The target is a transcriptional regulator from Brevibacterium sediminis, possibly one domain of it.

Target sequence: MIHSSIRLQVRAVLVASASPVRFSKVQTALGITDSHLSKNVGVLLDAGYADQSKHSAQEGARSHSVTMLALTSEGRTAYRGHAAWLEHLTRARAQS

Starting nanobody, numbered sequentially along the chain: EVQLVESGGGLVQAGGSLRLSCVASGISSSIFLMAWYRQPPGNERDWVATIVGDETNYADSVKGRFTVSRDNAKNTLYLQMNSLEPEDTATYYCWDFFSDIWGQGTLVTVSS

The two are predicted to dock like this:
């Protein structure tokens, strides 16, 4: 229940970018641990709302794997409807 | 070129308040996704708060005491810090998601 807000914010971060976003950059945006983000991303992957890919990256002399995250078209559509509904619900509660 | 300039830091007694500002220049759109971090002396940067659209999130250590807000007409992000304690002593940085740029920081010292 509490973690649904974090998943919404993960989607907000991913929708804000036109291109895939590094896993670590999403962590910086949300200030959460590796395991916490991984769990919430897993939910989005299972729902078909996000894609994950691994890319080779060079950092100095070392080559390593970097995880990139992006929303699917289905995930972007679901986020827009969900975010609008949540904003409406939040405003209704504050005023009621 | 995007630049972030923090200001408003200083020396304050415990229990006091400060308001930090982060002025963003070189951005062509309103502030949408930005964060505050802090680095205590001799330590790593710690997350403080993030604003995403109209939503805000806070580290547990600052919940109820710190508030993030923005003024898009001035391209400025604010951090209102109340009930300050010595453990809040740090250099405070703002970070912009789109540019992936950090400000240079503003020092907050809270004395007992």
């Amino acid at each position: 229940m509490i973690h649904s807000s974090i998943r919404l914010q993960v989607r907000a971060v991913l929708v804000a970018s036109a291109s895939p976003v590094r896993f670590s950059k999403v962590q910086t945006a949300l200030g959460i641990t590796d395991s916490h983000l991984s769990k919430n991303v897993g939910v989005l992957l299972d729902a078909g709302y996000a894609d994950q890919s691994k890319h080779s990256a060079q950092e100095g002399a070392r080559s390593h794997s970097v995880t990139m995250l992006a929303l699917t078209s289905e995930g972007r559509t679901a986020y827009r409807g969900h975010a609008a509904w949540l904003e409406h619900l939040t405003r209704a509660r504050a005023q009621s | 070129e995007v630049q972030l300039v923090e200001s408003g830091g200083g020396l304050v007694q415990a229990g006091g308040s400060l308001r930090l500002s982060c002025v963003a220049s070189g951005i062509s759109s309103s502030i949408f996704l930005m964060a505050w971090y802090r680095q205590p002396p001799g330590n790593e940067r710690d997350w403080v708060a993030t604003i995403v659209g109209d939503e805000t999130n806070y580290a547990d250590s600052v919940k109820g005491r710190f508030t993030v807000s923005r003024d898009n007409a001035k391209n400025t992000l604010y951090l209102q810090m109340n009930s300050l304690e010595p453990e809040d002593t740090a250099t405070y940085y703002c970070w912009d998601f789109f540019s992936d740029i950090w400000g240079q920081g503003t020092l907050v010292t809270v004395s007992s």

All structures and effects on binding described here are computed predictions, not laboratory measurements.

The first mutant, D100W in the binder's CDR3, is predicted to be very damaging. D100 rests against target K25, whereas with tryptophan the binder cannot be placed reliably. An acidic side chain probably suits the neighbouring lysine better than a bulky, uncharged ring does. The starting design remains the parent sequence.

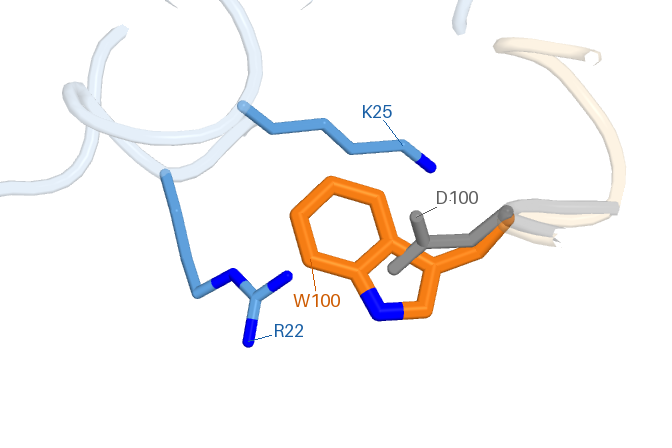
D100W overlaid on the parent pose near target R22 and K25, with the old side chain gray, the new one orange and target residues blue. Dashes in these pictures mark polar contacts in a single prediction; only those that persist from model to model count as bonds in the text.

T50D, in CDR2, gives a large predicted loss. The threonine hydrogen-bonds to the backbone of target A29, and the mutant has no dependable binding mode. A charged aspartate cannot donate a hydrogen bond as a hydroxyl can and is costly to bury, either of which could account for the loss.

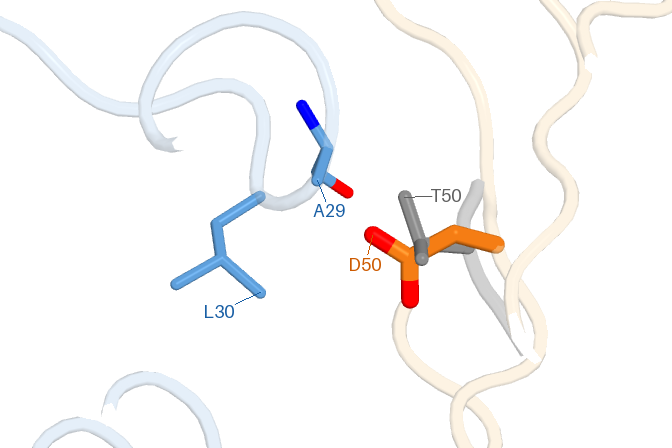
T50D overlaid on the parent pose, beside target A29 and L30.

With F97W in CDR3, the modelled interaction gets weaker. F97 lies against target V13, V21 and K25, and its backbone hydrogen-bonds to that lysine. The mutant's position is uncertain, so a poorer fit of the larger ring is only an inference.

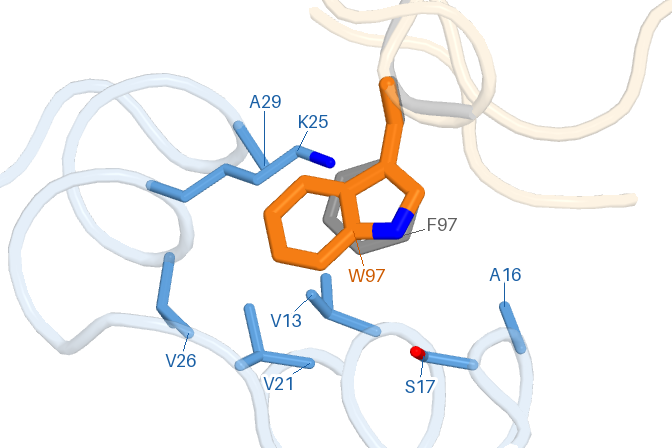
F97W overlaid on the parent pose, among target V13, A16, S17, V21, K25, V26 and A29.

F97M, at the same position, is far inferior by the score. No trustworthy pose replaces the one in which phenylalanine meets target V13, V21 and K25. Methionine is hydrophobic but flexible and not aromatic, which suggests that this site needs shape as well as hydrophobicity.

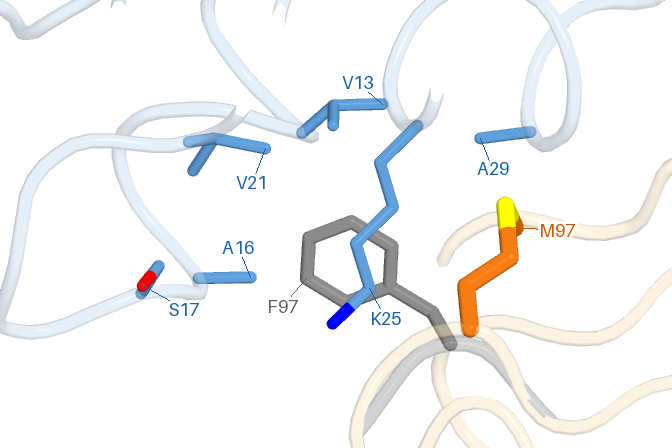
F97M overlaid on the parent pose, among target V13, A16, S17, V21, K25 and A29.

The CDR1 edit F32Y is predicted to be advantageous. Phenylalanine touches target A16, while tyrosine keeps that contact and also reaches target W85 and L89. The hydroxyl makes no evident hydrogen bond here, so the benefit may come from broader packing or from a polar tip better suited to partial exposure. This mutant becomes the parent sequence.

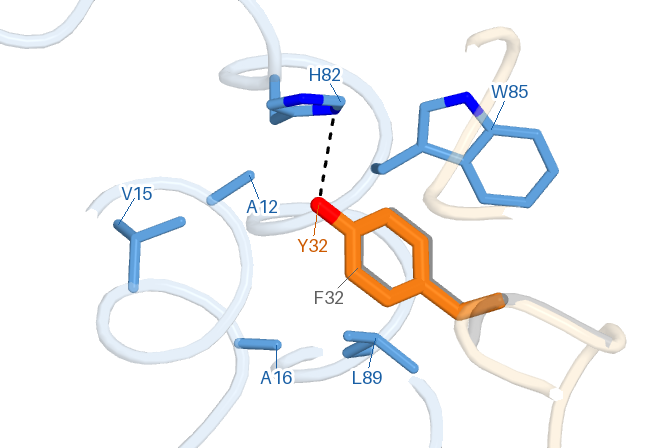
F32Y with the old binder overlaid on the new pose, near target A12, V15, A16, H82, W85 and L89.

V52L, in CDR2, is predicted to strengthen binding. Both side chains sit against A12 on a target helix, so no new partner explains the gain, although the longer leucine may fill the space more snugly. The parent sequence now carries F32Y and V52L.

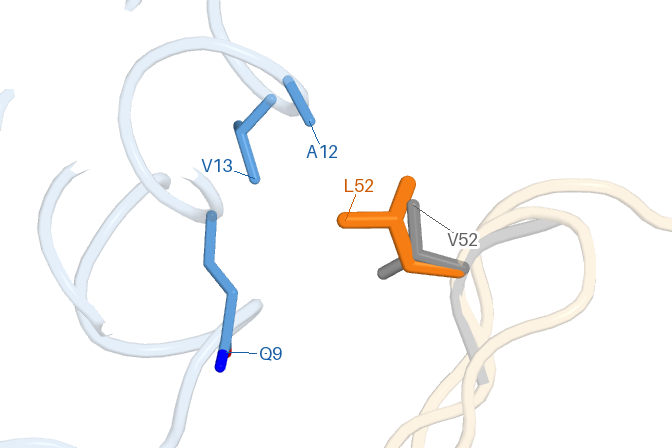
V52L with the old binder overlaid on the new pose, near target Q9, A12 and V13.

E55S, also in CDR2, is predicted to be tolerated, with no real change. E55 touches S4 in a target loop and hydrogen-bonds to its side chain and backbone, while serine finds no lasting partner. Those bonds apparently add little, perhaps because water competes for them. The parent sequence keeps E55.

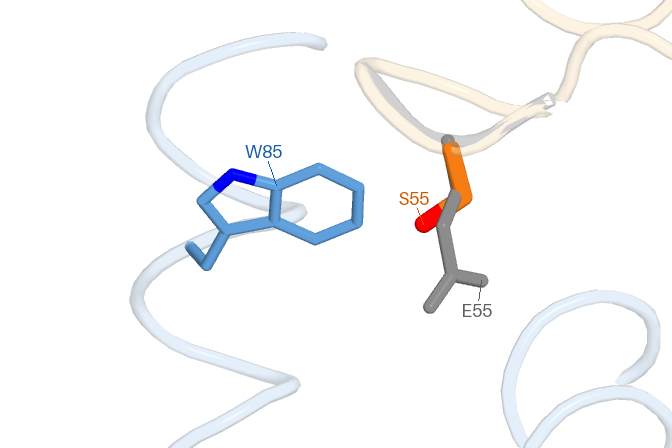
E55S with the old binder overlaid on the new pose, shown with target W85.

L52I leaves the modelled interaction about as strong as before. Isoleucine meets target A12 just as leucine does. Since valine does less well there, size seems to matter more than where the side chain branches. Leucine stays.

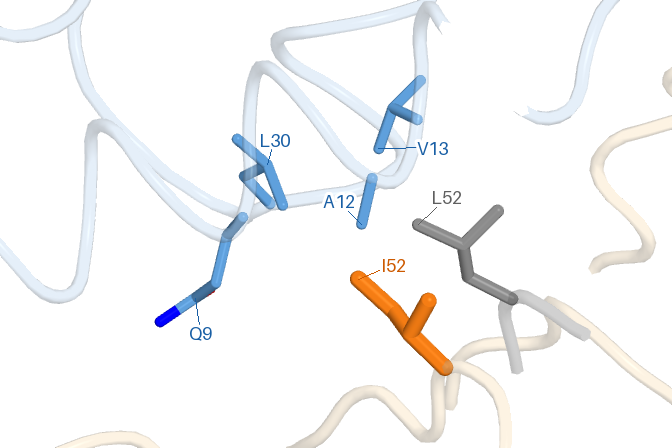
L52I beside target Q9, A12, V13 and L30.

The T50I mutant is predicted to weaken binding sharply. Isoleucine is branched like threonine but lacks the hydroxyl for bonding to the backbone of target A29, and the binder no longer settles convincingly on the target. Together with T50D, this points to a need for a small, neutral hydrogen-bond donor.

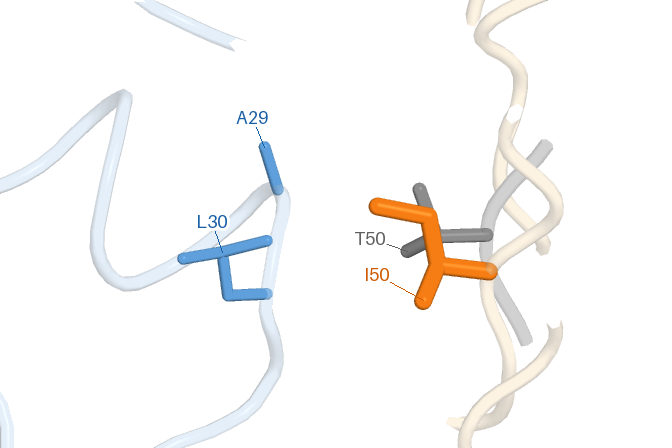
T50I beside target A29 and L30.

F98R, in CDR3, is level with the parent sequence by the score. The ring's contact with target A16 gives way to a glancing contact between arginine and target K25. That so different a side chain makes so little difference suggests that F98 contributes much less than its neighbour F97. The edit is not carried forward.

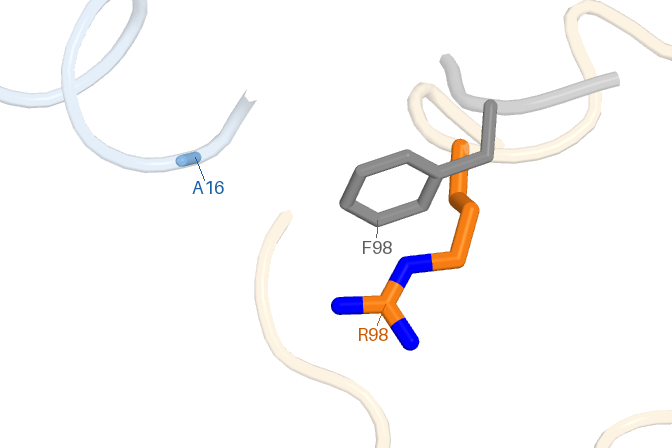
F98R beside target A16.

F97V brings a large predicted loss. In the current parent sequence, F97 nestles among target V13, S17, V21 and K25, with its backbone bonded to the lysine, but the valine mutant has no well-defined placement. A short, branched side chain probably cannot span this patch.

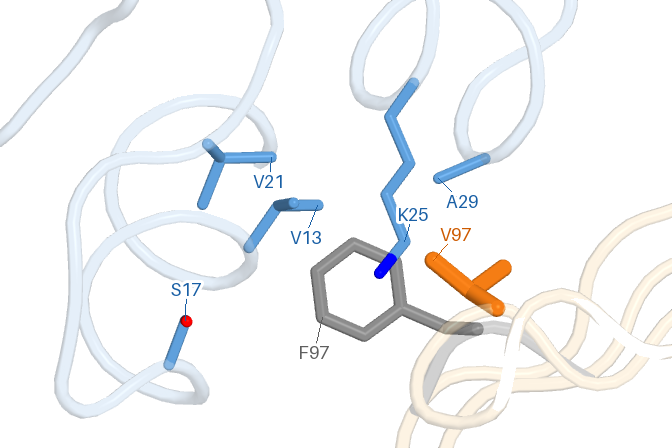
F97V overlaid on the parent pose, among target V13, S17, V21, K25 and A29.

F97W, now made alongside the binder's Y32 and L52, is again inferior by the score. This time a pose emerges, in which tryptophan retains target V13, V21 and K25 and the backbone hydrogen bond, loses target S17, and adds target A16, V26 and A29. Binder Y32 also picks up target W85. The wider contact does not explain the loss, though the bigger ring may fit only by disturbing its surroundings.

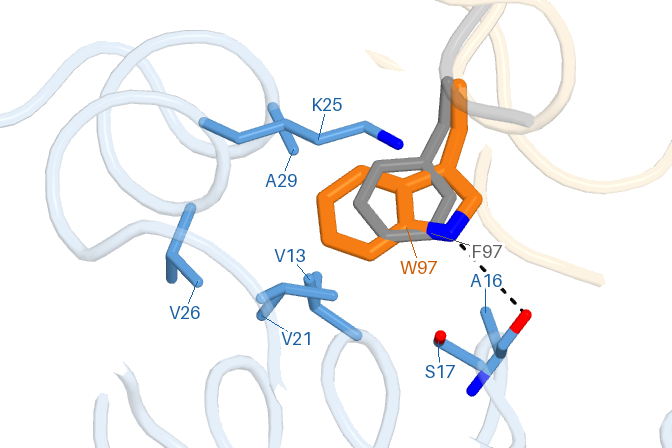
F97W with the old binder overlaid on the new pose, among target V13, A16, S17, V21, K25, V26 and A29.

The CDR2 edit D54P is predicted to be neutral. D54 has no consistent partner, whereas proline leans on target H82 and W85. Binder Y32 also gains a hydrogen bond to target H82 and contacts with target W85 and L86. These additions yield no net benefit, for reasons the contacts do not reveal, and the parent sequence is unchanged.

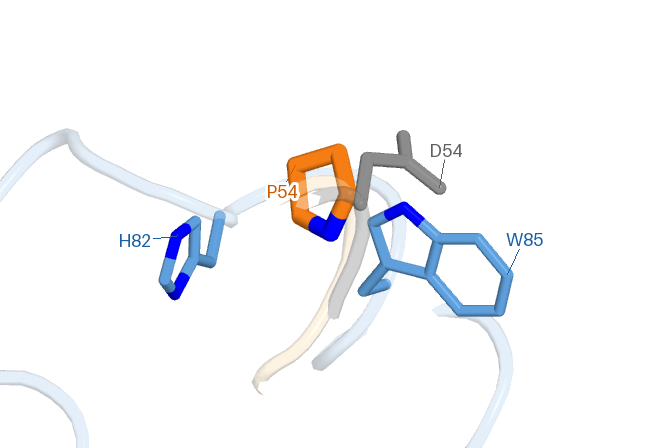
D54P with the old binder overlaid on the new pose, near target H82 and W85.

With L33F in CDR1, the modelled interaction gets much weaker. Leucine lies against target V13 and A29, and phenylalanine keeps both while adding target A16. No partner is lost, so the cause may be crowding by a rigid ring next to the patch that binder F97 occupies.

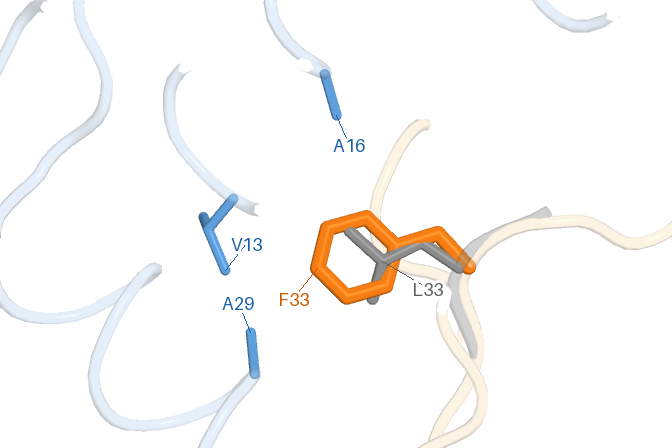
L33F with the old binder overlaid on the new pose, near target V13, A16 and A29.

D54E produces neither a predicted gain nor a loss. Aspartate makes no stable contact, while the longer glutamate just grazes target W85, and binder Y32 adds target W85 and L86. As with proline, extra contact with this stretch seems to count for little, and D54 stays.

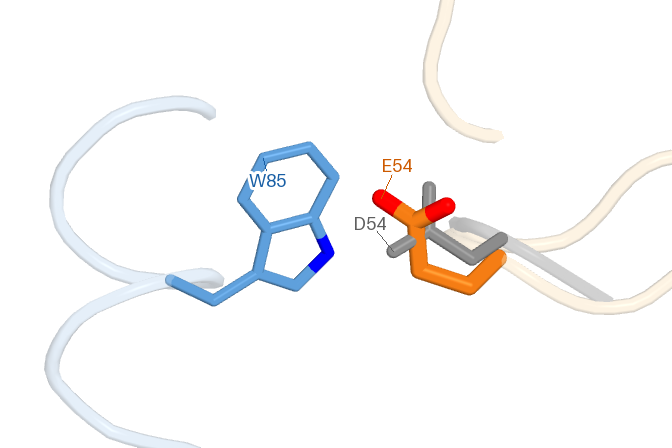
D54E with the old binder overlaid on the new pose, near target W85.

S30N, in CDR1, is predicted to be tolerated without benefit. Neither serine nor asparagine engages the target consistently, which is probably why exchanging these small polar residues has no clear effect. The edit is not kept.

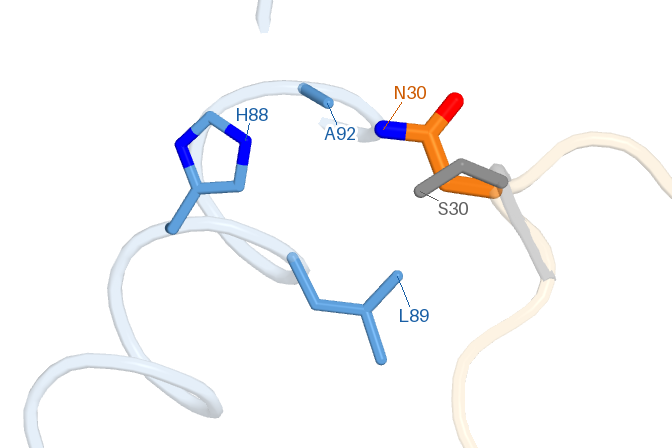
S30N with the old binder overlaid on the new pose, shown with target H88, L89 and A92.

The best design overall carries F32Y and V52L. It is far superior to the starting nanobody by the score, although its predicted interface is only moderately certain.

Final sequence: EVQLVESGGGLVQAGGSLRLSCVASGISSSIYLMAWYRQPPGNERDWVATILGDETNYADSVKGRFTVSRDNAKNTLYLQMNSLEPEDTATYYCWDFFSDIWGQGTLVTVSS

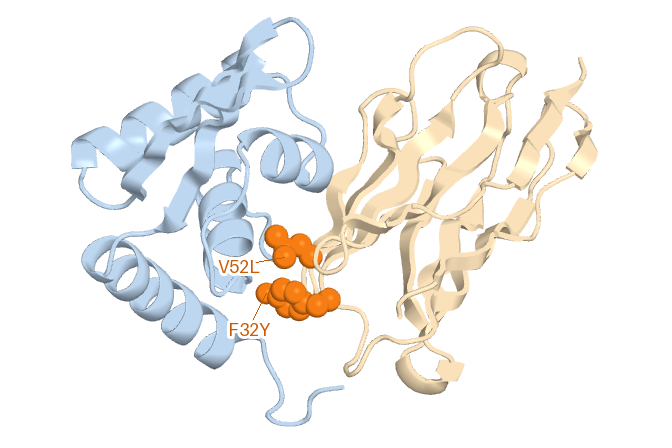
The whole final complex, with the target pale blue, the binder pale orange and the side chains from F32Y and V52L as orange spheres.

The predictions favor a binder that closely fits the largely hydrophobic surface around target V13, V21, K25 and A29. On the binder, this means phenylalanine at 97, leucine in preference to a ring at 33, a small hydroxyl-bearing threonine at 50 for the backbone of target A29, and aspartate over tryptophan at 100, beside target K25. Binder Y37, W47, W95 and W102 complete the interface along target K25 and T28 to G31, but no mutant tests them.

The predicted gains come from modest enlargements of the binder: tyrosine at 32 against target A16, and leucine, or equally isoleucine, at 52 against target A12. The tyrosine's reach toward target W85 and L89 varies between models and is absent from the final one. Binder positions 30, 54, 55 and 98 accept the edits tried without improving. The changes to avoid are replacing F97, removing the hydroxyl at 50, and putting bulky aromatics at 33 or 100. Touching more target residues is not in itself a sign of stronger predicted binding.